Biochemist: A leucine sits at the heart of this site on the bacterial flavoprotein WrbA, on a strand that pairs with a 65-residue minibinder.

The target is: MRILVVVASNTGRTLRIAEELAEGAASEGAEVVLASADEATNDDLLEADAIVLGSGVHMGGVESPMRAFMERASPLWLEGRLRGRLGAAFVTAGLGGRGGAELALVSLLANLAEHGCLLVPMHNRLHGFREGGSHWGPVAWTNPRAGVAGPTPDHLEAARSHGRWIAQCCERWLRGVDAGGANQESDRSR

The starting binder is: LSSKLKGFIWVIVKVPIDPDDDDETAPYTVKRRGKVRTVRVVKGKRSRIVLDDKINVLDVEVLSN

Structure prediction before any mutation:
């Protein structure tokens, strides 16, 4: 299975979360493509079984490279090319990012839902959820002036746990698709 | 940290240990945009394969568990 993680990261804090999420997914047997929003292409989206969008938060929204990437993908929406892939999202924000971080996170999920992706939120039993997550996805508020310069261990654990969960969901989904392939003889009515 | 914040592509994988092959490394094939690249990765470890925009392999790094 292939998981695409597209990241827009001004300070590297969002990239640090993306790396942990990717490593969690890879530990479950995924090939993870981790690309900057400037470099990611529509072919990367078409080759992915799951799509993960991660951004820093600026002025209540995602960073402009992420917005531009989502707009470049609009031809795929027109043709319904991403329907049935898994989708997930994460964000990081600094001082004053509360409220804006959740809005930015939901905007990423809304775009994935617009493409017809199956969304993979965080459930409350994932490690690190309480301190580094939300039900929508991993969220890291950092505060350098309070001694929290980068993502905390709990933020990193939330991201890694979500990466594992995405890969597990993706494997279950792909197994169901393969079972429903060209031959339906084993499809007994239930 | 010298993380590239724009203009990068990484592939992160963990190739399992093969009980029938005692080599420390295994070949791993990356396929992107119709191009095929083969690299050696350490089995049982997570590896980062660094690509350029033409899908040339620039580096292969072993990640800590």

How do they meet?

Structural biologist: Every structure and change in binding here is computed rather than measured. The backbones of binder Phe8, Trp10 and Ile12 hydrogen-bond to target Ser36, Leu34 and Val32, and both aromatic rings lie against that leucine. Binder arginines reach acidic target residues on either side.

Biochemist: With that as the parent, what do Lys14Val and Asp53Asn do?

Structural biologist: Predicted binding is much weaker. Both are binder loop residues, Lys14 grazing target Ala26 and Ser27, and Asp53 grazing target Glu39. The variant has no reliable placement, which such faint contacts don't explain.

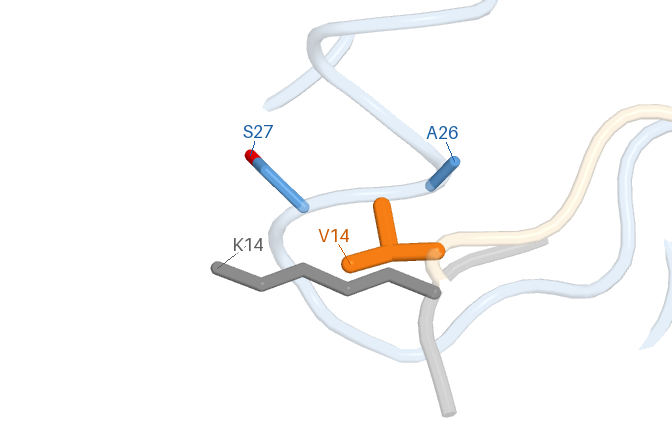
Lys14Val, with the old side chain gray, the new one orange, and target Ala26 and Ser27 blue. The close-ups each come from a single predicted structure, whose polar contacts are dashed; only those that persist from model to model count as bonds in the text.

Biochemist: And Val13Ala?

Structural biologist: The modelled interaction gets far weaker. Val13, on the binder's first strand, rests against target Glu31; with alanine, no dependable complex emerges. The branched side chain probably supplies packing and favors the strand shape.

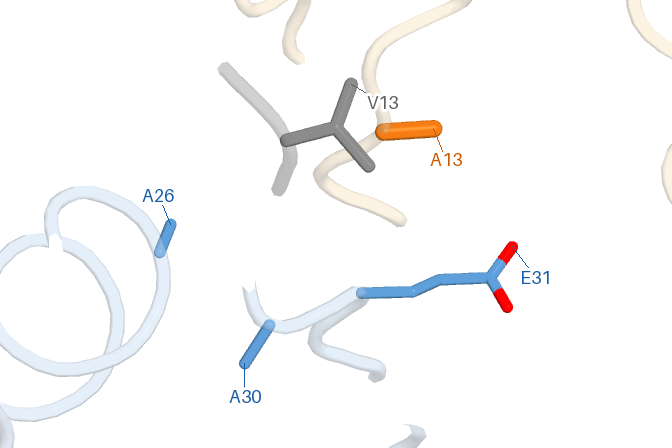
Val13Ala near target Ala26, Ala30 and Glu31.

Biochemist: What about Lys14Gln?

Structural biologist: Predicted binding is about the same, so the parent stays. Glutamine brushes target Ala26 and Ser27 as lysine does, suggesting the charge is dispensable.

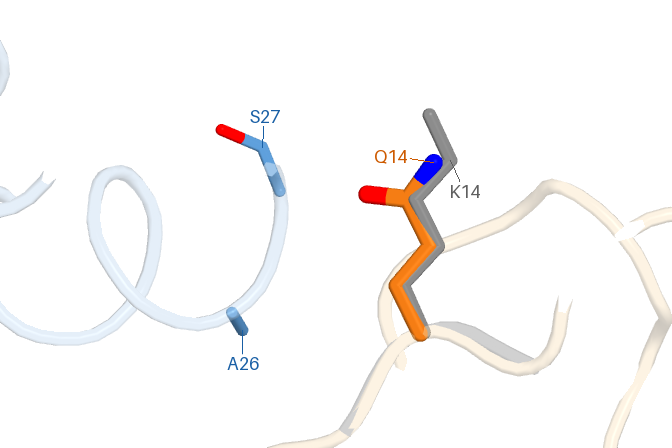
Lys14Gln beside target Ala26 and Ser27.

Biochemist: How does Gly7Tyr fare?

Structural biologist: It is expected to be a much weaker binder. Tyrosine leans on target Asp38, but the loop's backbone hydrogen bond to target Ser36 disappears, and binder Leu5 leaves target Ser9, Asn10 and Leu15. The loop may need glycine's flexibility.

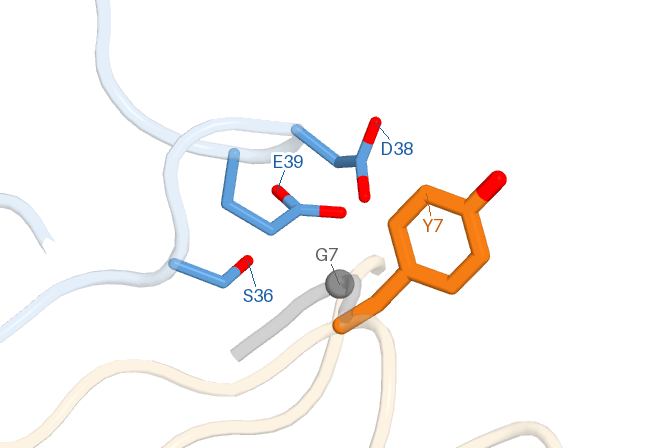
Gly7Tyr with target Ser36, Asp38 and Glu39.

Biochemist: And Gly7Gln with Arg48Asn?

Structural biologist: Predicted binding is far weaker, with no trustworthy pose. The swaps replace that same glycine and the fourth-strand arginine that forms a salt bridge with target Glu19. Either could be responsible.

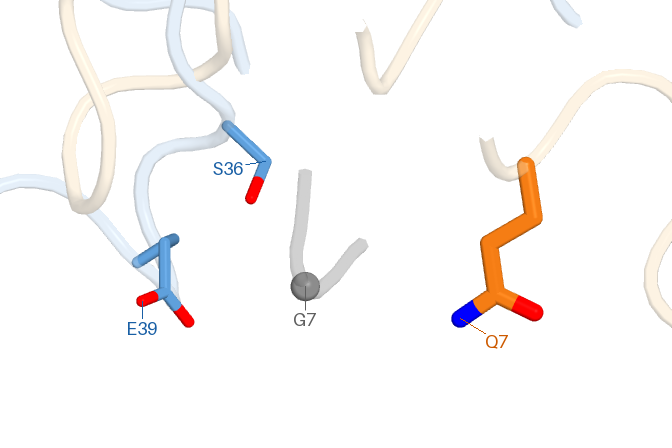
Gly7Gln, laid onto the parent's pose, near target Ser36 and Glu39.

Biochemist: What does Leu63Tyr do?

Structural biologist: The modelled interaction is essentially unchanged, and the swap isn't kept. This fifth-strand position trades packing against target Glu23 for a hydrogen bond to target Glu19, perhaps an even exchange.

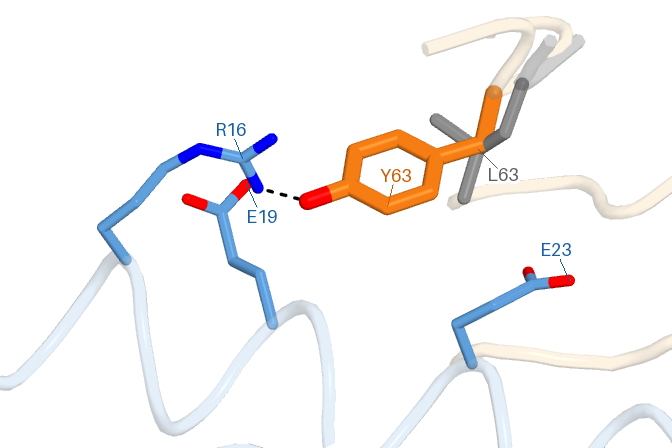
Leu63Tyr with target Arg16, Glu19 and Glu23.

Biochemist: And Tyr28Ile?

Structural biologist: That variant is expected to be a far weaker binder. Tyr28, on the binder's second strand, both lies against target Glu31 and hydrogen-bonds to it. Isoleucine has neither ring nor hydroxyl, and the binder's position becomes uncertain.

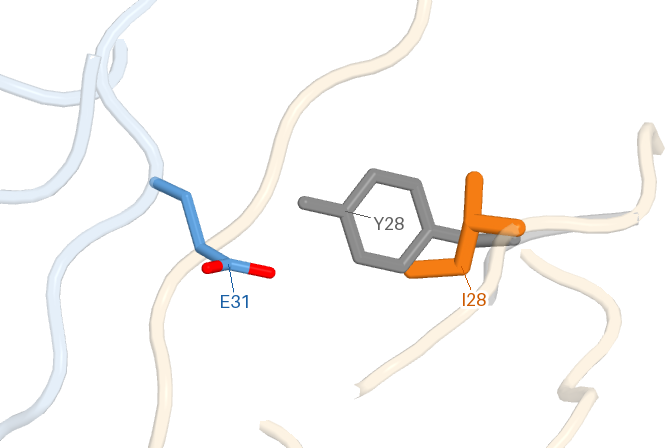
Tyr28Ile, laid onto the parent's pose, beside target Glu31.

Biochemist: How about Tyr28Met?

Structural biologist: Predicted binding is weaker. Methionine finds no lasting contact, and binder Val11 also loses target Glu31. A flexible chain may fit more easily than branched isoleucine, yet it cannot reproduce tyrosine's hydrogen bond.

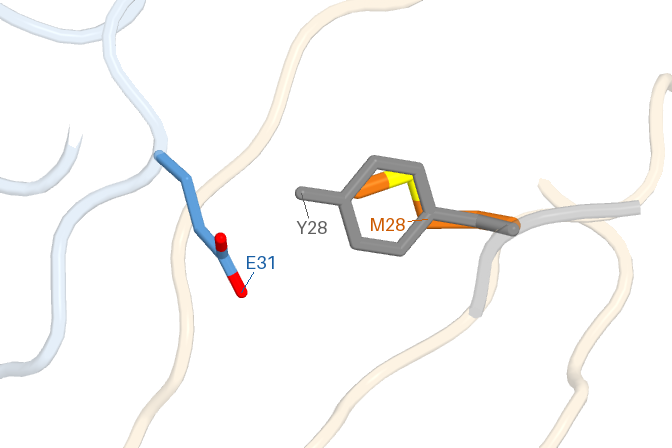
Tyr28Met beside target Glu31.

Biochemist: What happens with Ile12Lys and Tyr28Asn?

Structural biologist: The modelled interaction gets much weaker, leaving no convincing arrangement. Asparagine may be too short to reach target Glu31, while lysine puts a charge where the first strand pairs with target Val32. Their effects can't be separated.

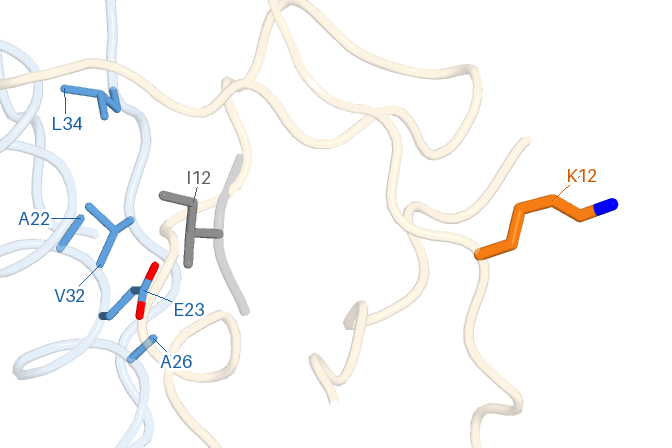
Ile12Lys, laid onto the parent's pose, near target Ala22, Val32 and Leu34.

Biochemist: And Asp53Ser?

Structural biologist: Predicted binding is much stronger, and this becomes the parent. Serine, like aspartate, only skims target Glu39, while binder Leu5 shifts from target Ser9, Asn10 and Thr11 to Leu34, Ala35 and Ser36. Relief of charge repulsion is plausible. However, Asp53Asn also removes the charge, so either serine's small size matters or the accompanying Lys14Val masks a benefit.

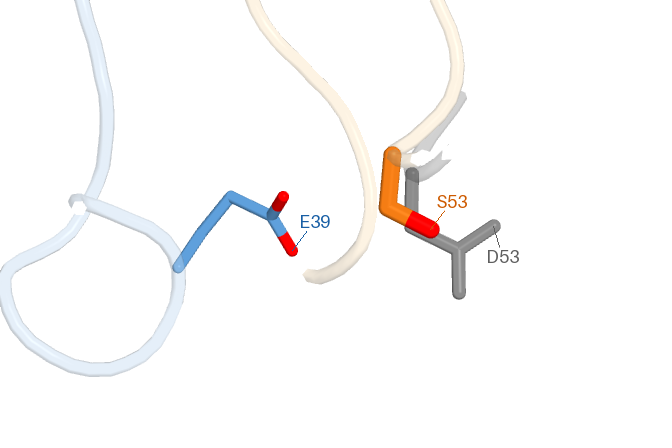
Asp53Ser beside target Glu39.

Biochemist: What do Ile9His and Arg46Ile do on that parent?

Structural biologist: The modelled interaction gets stronger, and both carry forward. Position 9, on the first strand, still rests against target Glu39, and position 46, on the fourth, against target Glu23. Histidine may suit an acidic neighbor better, but neither swap can be credited alone. Binder Leu5 also moves back toward target Thr11 and Gly12, and Gly7 gains a backbone hydrogen bond to target Ser36.

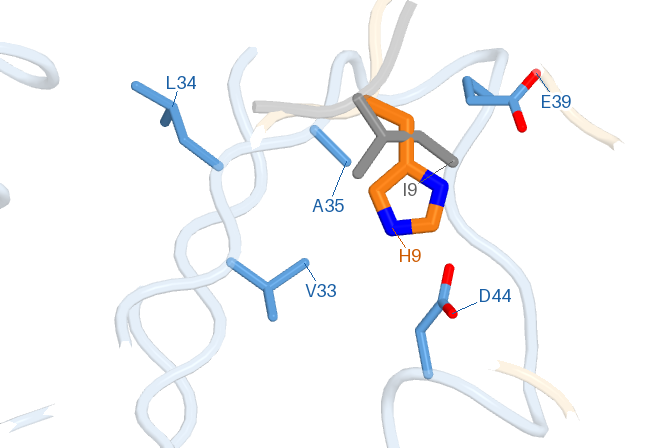
Ile9His with target Val33, Ala35, Glu39 and Asp44.

Biochemist: How about Trp10Phe with Arg32Leu?

Structural biologist: This is expected to be a weaker binder. Phenylalanine keeps the backbone pairing and packing with target Leu34 but loses tryptophan's reach to target Leu15 and Glu19. On the second strand, leucine still touches target Val33 and removes a like charge near target Arg2, but gives up salt bridges to target Asp44 and Glu47. Both swaps could contribute.

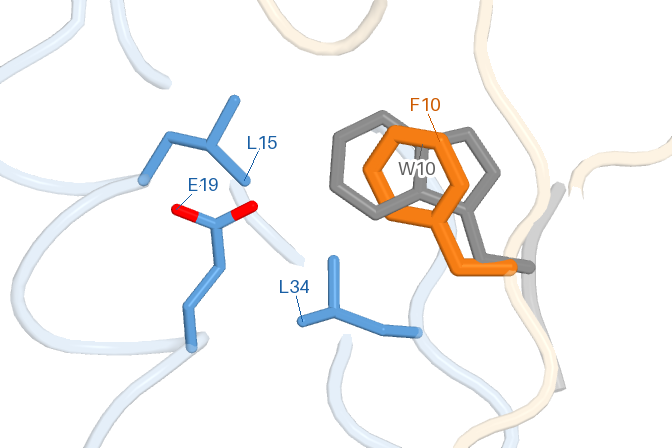
Trp10Phe with target Leu15, Glu19 and Leu34.

Biochemist: And Lys6Ser with Arg33Asn?

Structural biologist: Predicted binding is weaker. Both lie in binder loops, and position 6 hardly meets target Ser36 and Asp38 either way. Arg33 forms salt bridges with target Glu39 and Asp44, whereas asparagine merely brushes that acidic patch. That looks the likelier cause, though it isn't isolated.

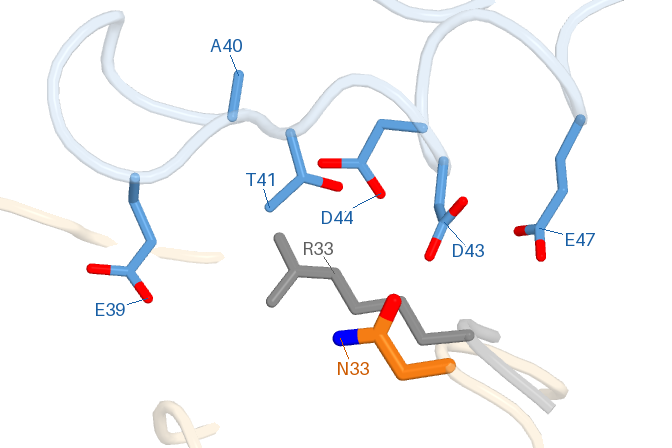
Arg33Asn near target Glu39, Asp44 and Glu47.

Biochemist: What of Ile12Lys with Arg33Ala?

Structural biologist: The modelled interaction gets far weaker, and the binder can't be placed with confidence. In this parent Ile12 nestles against target Leu34, a greasy setting that probably disfavors lysine, and alanine cannot make Arg33's salt bridges.

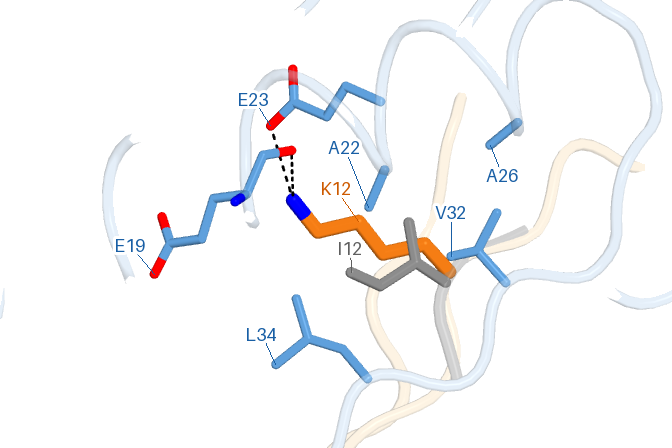
Ile12Lys near target Ala22, Ala26, Val32 and Leu34.

Biochemist: And Lys31Asp?

Structural biologist: Predicted binding holds roughly level, so the parent stays. This second-strand residue hydrogen-bonds to target Arg2 through its backbone before and after, which may be why reversing the charge matters little.

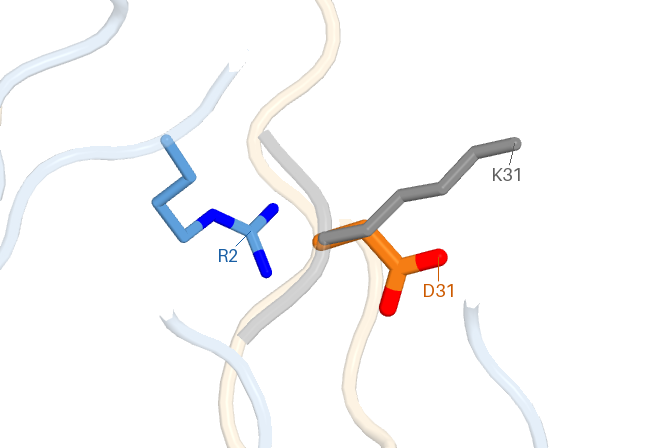
Lys31Asp beside target Arg2.

Biochemist: How do Ile12Leu and Arg33Tyr fare?

Structural biologist: The variant is expected to be a much weaker binder, without a credible pose. Leucine stays hydrophobic but branches differently, possibly disturbing the fit at target Val32 and Leu34. Tyrosine lacks the charge to pair with target Glu39 and Asp44. Either might account for it.

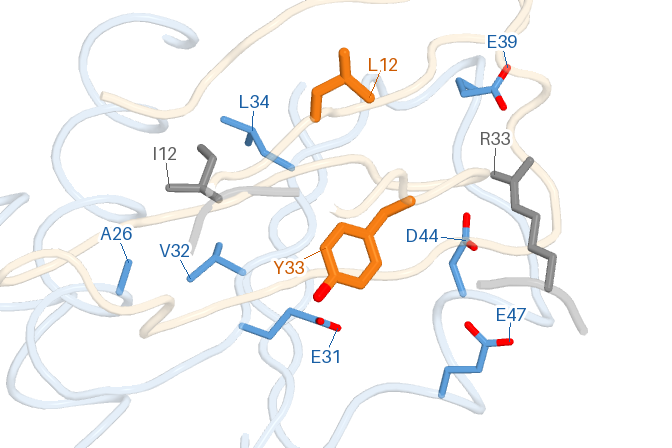
Ile12Leu and Arg33Tyr, laid onto the parent's pose, with target Val32, Leu34, Glu39 and Asp44.

Biochemist: And Tyr28Lys with Ser64Asp?

Structural biologist: Predicted binding is far weaker, and the docking is unresolved. Lysine could in principle pair with target Glu31, but it lacks the ring that lies there. On the fifth strand, aspartate brings a like charge where Ser64 grazes target Glu23. The single swaps at Tyr28 suggest its loss contributes.

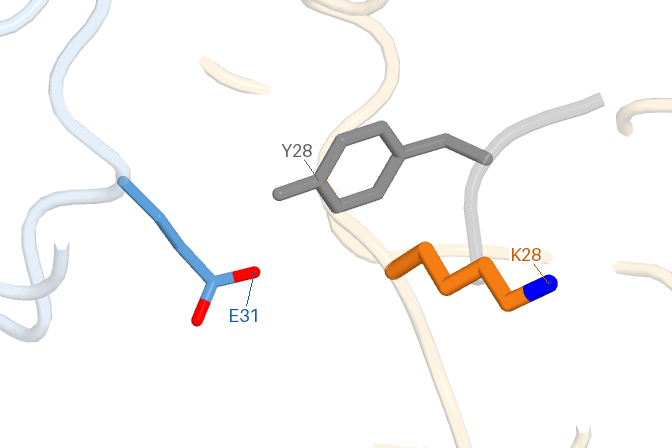
Tyr28Lys, laid onto the parent's pose, beside target Glu31.

Biochemist: Which design ranks best overall?

Structural biologist: The one carrying Asp53Ser, Ile9His and Arg46Ile. Its predicted binding is much stronger than the starting binder's, and its interface is confidently modelled.

Its sequence is: LSSKLKGFHWVIVKVPIDPDDDDETAPYTVKRRGKVRTVRVVKGKISRIVLDSKINVLDVEVLSN

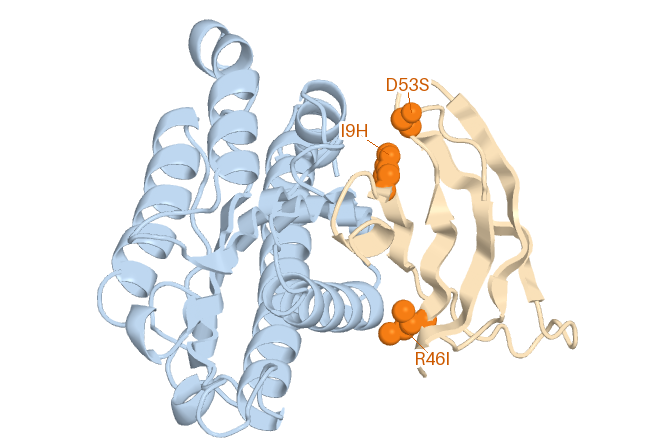
The final complex, with the target pale blue, the binder pale orange, and side chains that differ from the start as orange spheres.

Biochemist: So what does this target want from a binder?

Structural biologist: The predictions favor a binder strand paired along target Val32 to Ser36, with aromatic Phe8 and Trp10 over target Leu15 and Leu34, branched hydrophobic residues at 12 and 13, and glycine at 7 leading in. They favor binder Tyr28 against target Glu31 and serine rather than aspartate at 53, near target Glu39. On evidence from paired swaps only, they also favor binder His9 and Ile46, and arginines at 32, 33 and 48 facing the target's acids.

Binder positions 14, 31 and 63 each tolerate at least one alternative. The changes to avoid, by these predictions, are adding bulk at 7, trimming 13, replacing Tyr28 and, less certainly, shrinking Trp10, putting a charge at 12 or removing those salt bridges.